Scientist: We start with a nanobody against ribosome-binding factor A from a Gemmatimonadota bacterium.

The target: MPHRYRRADRVDALLKQEIARVMREEVKDPRVGFATVMDVASSPDLRHARIYVSVMGTETEKEETLSALRSASGFVRARVGEEITLKHLPELHFELDRSLEKAARIDAILGGRRTPDPSEE

The starting design: QVQLQESGGGLVQAGGSLRLSCAASGRTSSLIAMGWFRQAPGKEREFVATVNVKKDSTVYADFVKGRFTLSRDNAKNMVYLQMNSLKPEDTAVYYCGAARSVTEVLYAQVYQYWGQGTQVTVSS

How does it sit?

Colleague: Every structure and outcome here is a computer prediction, with no laboratory measurement behind it. Numbering runs sequentially along each chain, without an antibody scheme. The binder's CDR3 loop lies across target Met23, Arg24 and the stretch from Gly33 to Val37. Its CDR2 loop reaches target Pro30 and Met56, and both loops meet at target Phe34.

Scientist: What does T50V do?

Colleague: It ranks about the same, so the starting design remains the incumbent, our best so far. In CDR2, threonine only grazes target Phe34, while the more hydrophobic valine rests against it. Binder Glu104 also gains a salt bridge to target Arg24, but these contacts bring no evident benefit.

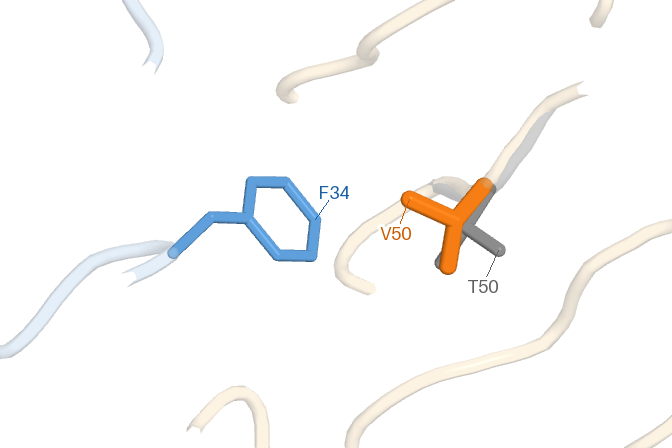
T50V beside target Phe34, with the old side chain gray, the new one orange and the target blue. Only one of the repeated predictions is pictured each time, with dashes for its possible hydrogen bonds; the description keeps to bonds found in a majority of the models.

Scientist: And S101N with T103L?

Colleague: That variant is far less likely to bind, by the model. In the incumbent's CDR3, Ser101 hydrogen-bonds to the backbone of target Arg24, and Thr103 lies against target Met23 and Arg24. The variant cannot be placed reliably. Larger side chains may crowd this patch, though neither change can be blamed alone.

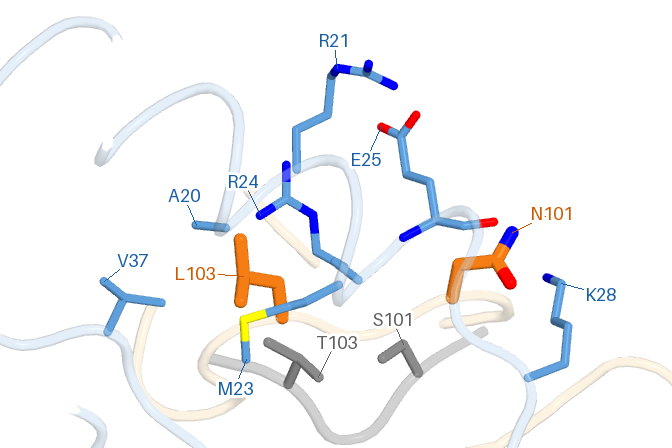
S101N and T103L with target residues including Met23 and Arg24.

Scientist: How does E104L fare?

Colleague: It ranks far worse. Binder Glu104 pairs backbone to backbone with target Ala35, touches Thr36 and hydrogen-bonds to the backbone of Val37. With leucine, no dependable pose emerges. Its side chain cannot hydrogen-bond, which probably suits this target strand poorly.

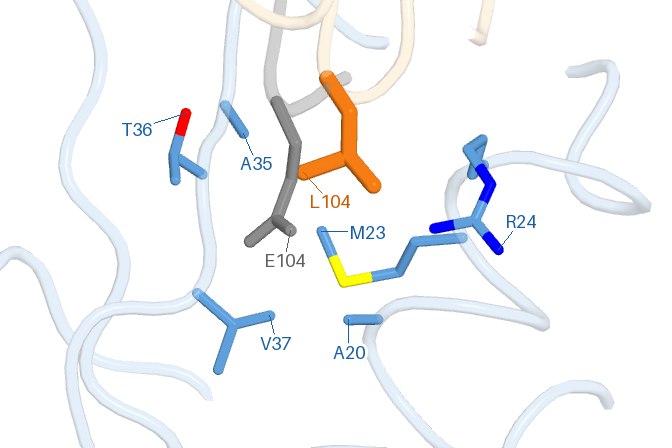
E104L with target residues including Ala35, Thr36 and Val37.

Scientist: What about T58S plus V102D?

Colleague: The pair is expected to reduce affinity sharply. Binder Thr58 only brushes target Phe34, while Val102 covers target Gly33 and Phe34. The variant's placement is uncertain. Burying a charge there could be costly, but the aspartate's effect isn't isolated.

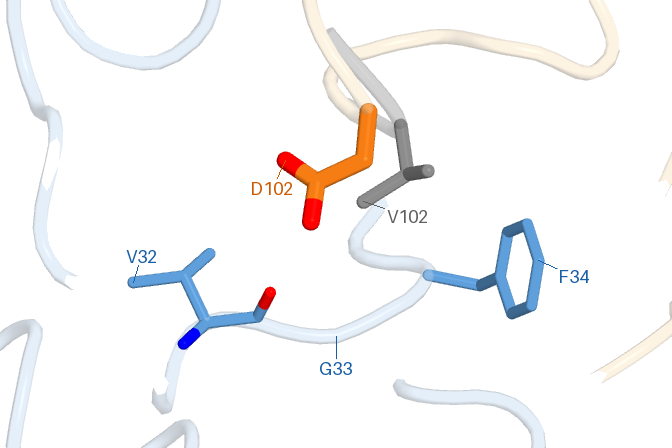
V102D beside target Val32, Gly33 and Phe34.

Scientist: What happens with V110Y?

Colleague: It ranks better and becomes the incumbent. Both side chains at this CDR3 position contact target Arg24, but an aromatic ring may offer arginine's flat, charged group a better surface. Binder Glu104 also gains a salt bridge to that arginine, while losing its hydrogen bond to target Val37.

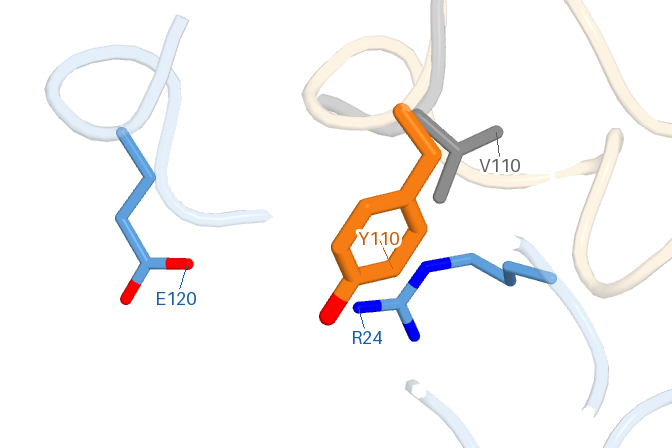
V110Y with target Arg24 and Glu120.

Scientist: And V102T on that background?

Colleague: Predicted affinity is about unchanged, so valine stays. Threonine keeps the contact with target Gly33 and Phe34 and adds hydrogen bonds to the backbone of Val32 and Gly33. The pose shifts, and binder Thr50 and Asn52 settle against target Phe34. The new bonds may only repay the cost of taking a hydroxyl out of water.

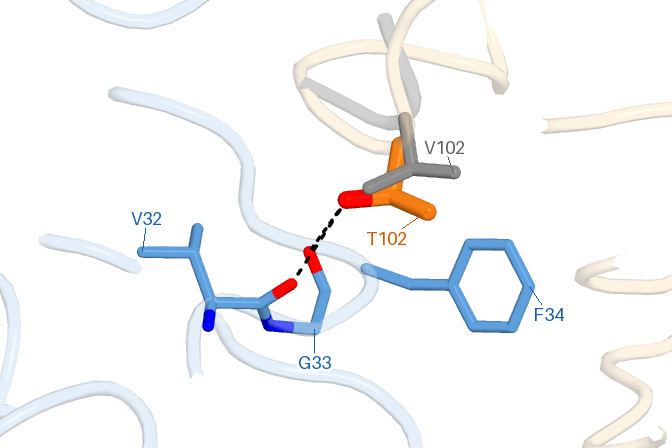
V102T with target Val32, Gly33 and Phe34.

Scientist: What does S101D give?

Colleague: A variant that ranks far worse. Binder Ser101 nestles against target Arg24 and bonds to its backbone, whereas aspartate leaves no trustworthy pose. A nearby arginine doesn't guarantee that an acid fits; this spot may need a small hydrogen-bond donor.

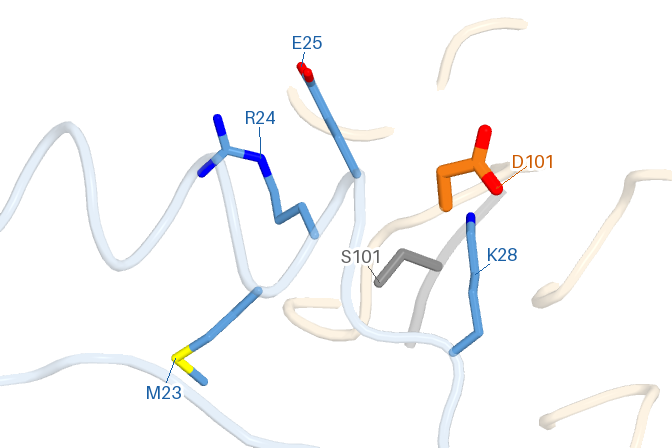
S101D with target Met23, Arg24, Glu25 and Lys28.

Scientist: How about V59I together with V102T?

Colleague: This variant is more likely to bind, by the model, and both changes carry forward. In CDR2, Ile59 touches target Phe34 and Met56 as valine did. Binder Thr102 again bonds to the target backbone, and Thr50 and Asn52 close in on target Phe34. Since V102T alone makes little difference, isoleucine's extra carbon may fill the hydrophobic patch better, either by itself or with threonine's help.

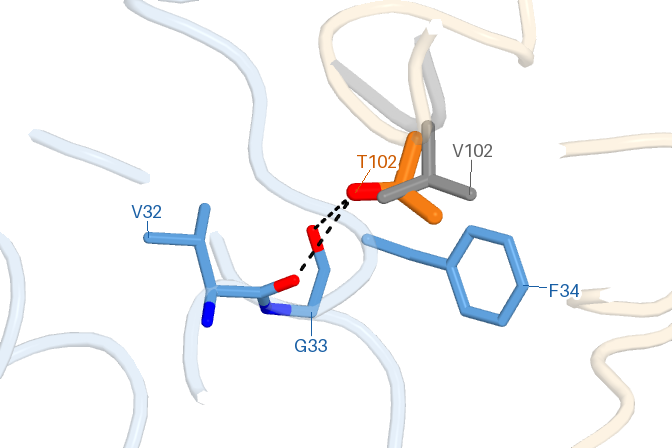
V102T next to target Val32, Gly33 and Phe34.

Scientist: What about Y110F?

Colleague: It ranks about level, and tyrosine stays. Phenylalanine still leans on target Arg24, suggesting that the hydroxyl is dispensable.

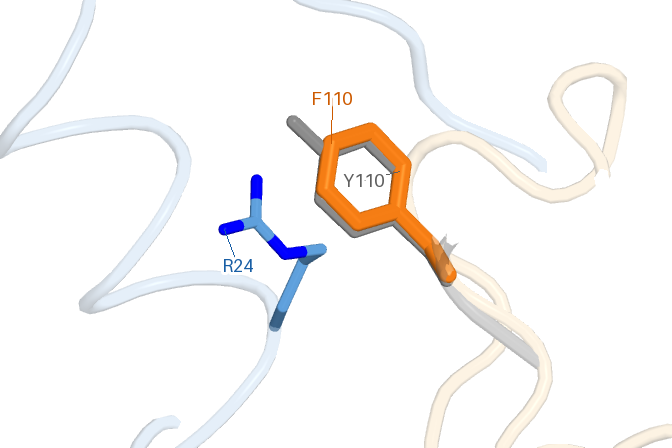
Y110F beside target Arg24.

Scientist: And T102L?

Colleague: Expected affinity holds roughly steady, so the incumbent stands. Leucine covers target Gly33 and Phe34 but gives up threonine's hydrogen bonds, while binder Glu104 regains its bond to target Val37. The gains and losses may cancel.

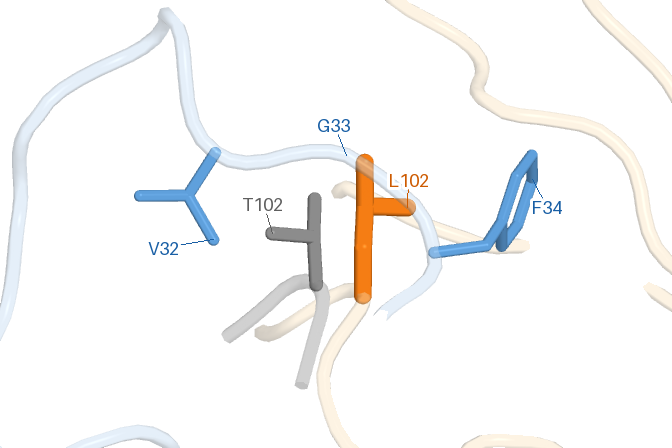
T102L with target Val32, Gly33 and Phe34.

Scientist: How does Y107R come out?

Colleague: It is less likely to bind, by the model. In CDR3, Tyr107 rests on target Thr36, whereas arginine finds no lasting partner. A flexible, charged chain seems a poor substitute for the ring.

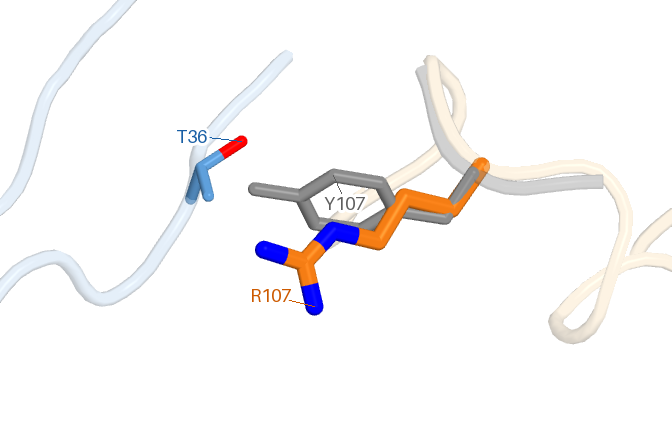
Y107R beside target Thr36.

Scientist: What about N52S with T58N?

Colleague: Together they rank worse. In CDR2, position 52 still contacts target Phe34 and position 58 still skims it, but binder Lys55 loses its hydrogen bond to the backbone of target Pro30. The loop may be subtly displaced, though either change could be responsible.

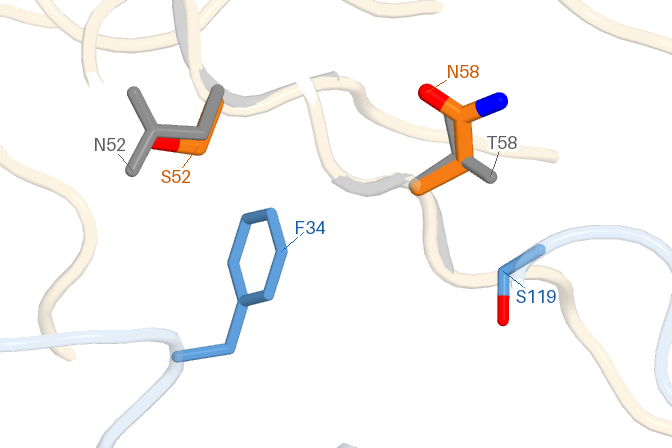
N52S and T58N with target Phe34 and Ser119.

Scientist: And Y110L?

Colleague: It is expected to reduce affinity greatly. Leucine still touches target Arg24, so the contacts alone don't explain the drop. With tyrosine ahead of both valine and leucine, and phenylalanine matching it, an aromatic face is the likely preference.

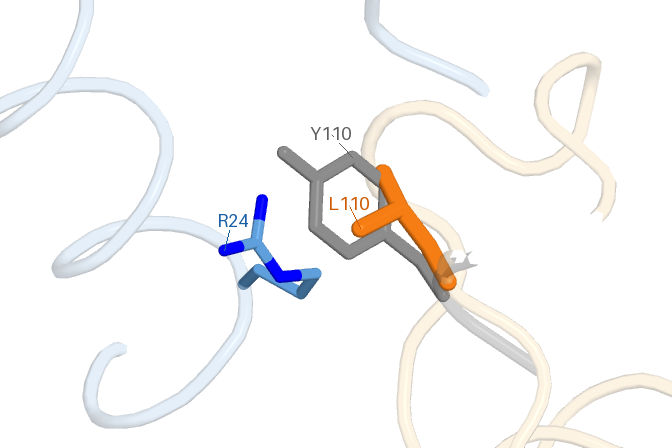
Y110L beside target Arg24.

Scientist: What does Y107F do?

Colleague: That change is expected to enhance affinity, and it joins the incumbent. Phenylalanine keeps the contact with target Thr36 and also reaches target Leu110 and Arg113. In the binder's framework, Asp62 now touches target Ala104 and hydrogen-bonds to the backbone of target Arg105 and Ile106. Removing the hydroxyl may let the ring sit against this target helix, broadening the interface.

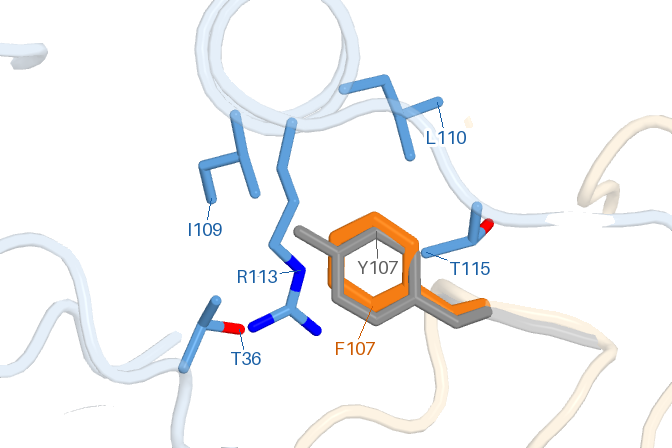
Y107F with target residues including Thr36, Leu110 and Arg113.

Scientist: How about T102I?

Colleague: It ranks worse. Isoleucine lies against target Val32, Gly33 and Phe34 without threonine's hydrogen bonds, and binder Glu104 loses a salt bridge to target Arg113. Valine and leucine are tolerated in earlier backgrounds, so isoleucine's shape or that lost bridge may matter more than the missing hydroxyl.

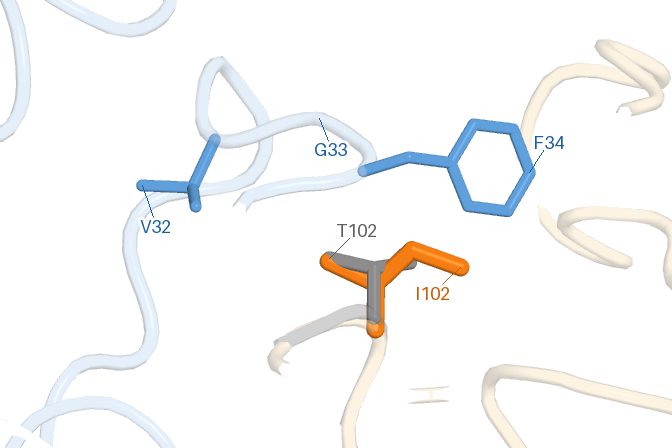
T102I with target Val32, Gly33 and Phe34.

Scientist: And T50S?

Colleague: By the model, binding becomes less likely. Binder Thr50 sits against target Phe34, which serine hardly reaches, and binder Asp62 loses contacts with target Ala104, Arg105 and Ile106. Threonine's methyl group probably helps seat the binder, consistent with valine being tolerated earlier.

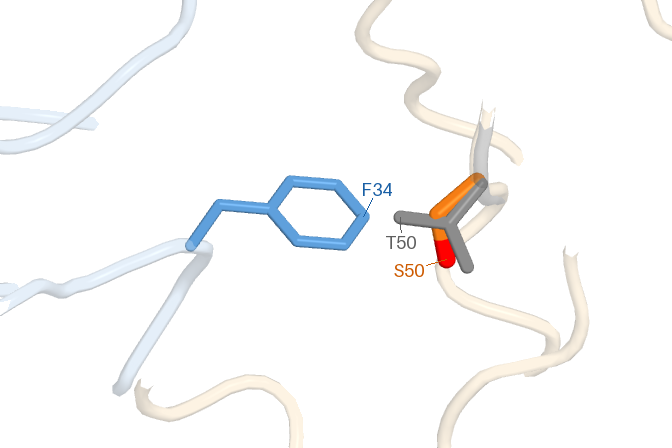
T50S beside target Phe34.

Scientist: What happens with F107K?

Colleague: Affinity is expected to fall. The ring's contacts with target Thr36, Leu110 and Arg113 disappear, and lysine makes no stable replacement. Binder Asp62 also loses its hold on target Arg105 and Ile106. As with arginine, a flexible positive side chain appears ill suited here.

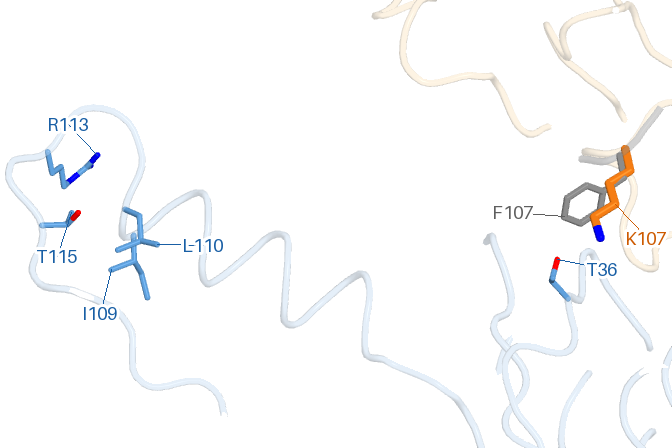
F107K with target residues including Thr36, Leu110 and Arg113.

Scientist: Which design is best overall?

Colleague: The one carrying V59I, V102T, Y107F and V110Y. It ranks far better than the start, and its interface is predicted with confidence.

Its sequence: QVQLQESGGGLVQAGGSLRLSCAASGRTSSLIAMGWFRQAPGKEREFVATVNVKKDSTIYADFVKGRFTLSRDNAKNMVYLQMNSLKPEDTAVYYCGAARSTTEVLFAQYYQYWGQGTQVTVSS

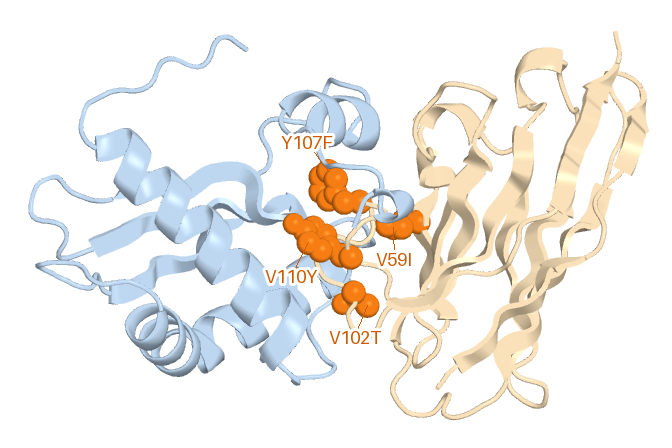
The whole final complex, with the target pale blue, the binder pale orange and side chains that differ from the start as orange spheres.

Scientist: So what does this target want from a binder?

Colleague: The predictions favor nonpolar contact around target Phe34, with threonine or valine at binder position 50 and isoleucine at 59, the latter seen only alongside Thr102. In CDR3, they favor keeping Ser101 and Thr103 against target Arg24, and Glu104 to bond with the target strand and bridge to target Arg24 and Arg113. They also favor aromatic rings: tyrosine or phenylalanine at binder position 110 against target Arg24, and phenylalanine at 107 between target Thr36 and Leu110. Binder position 102 accepts threonine, valine or leucine, so extra hydrogen bonds alone promise no gain.

On the binder, the predictions argue against aspartate at 101, isoleucine at 102, leucine at 104 or 110, a positive charge at 107 and serine at 50. The pairs S101N with T103L, T58S with V102D, and N52S with T58N are also disfavored, although their individual effects remain unresolved.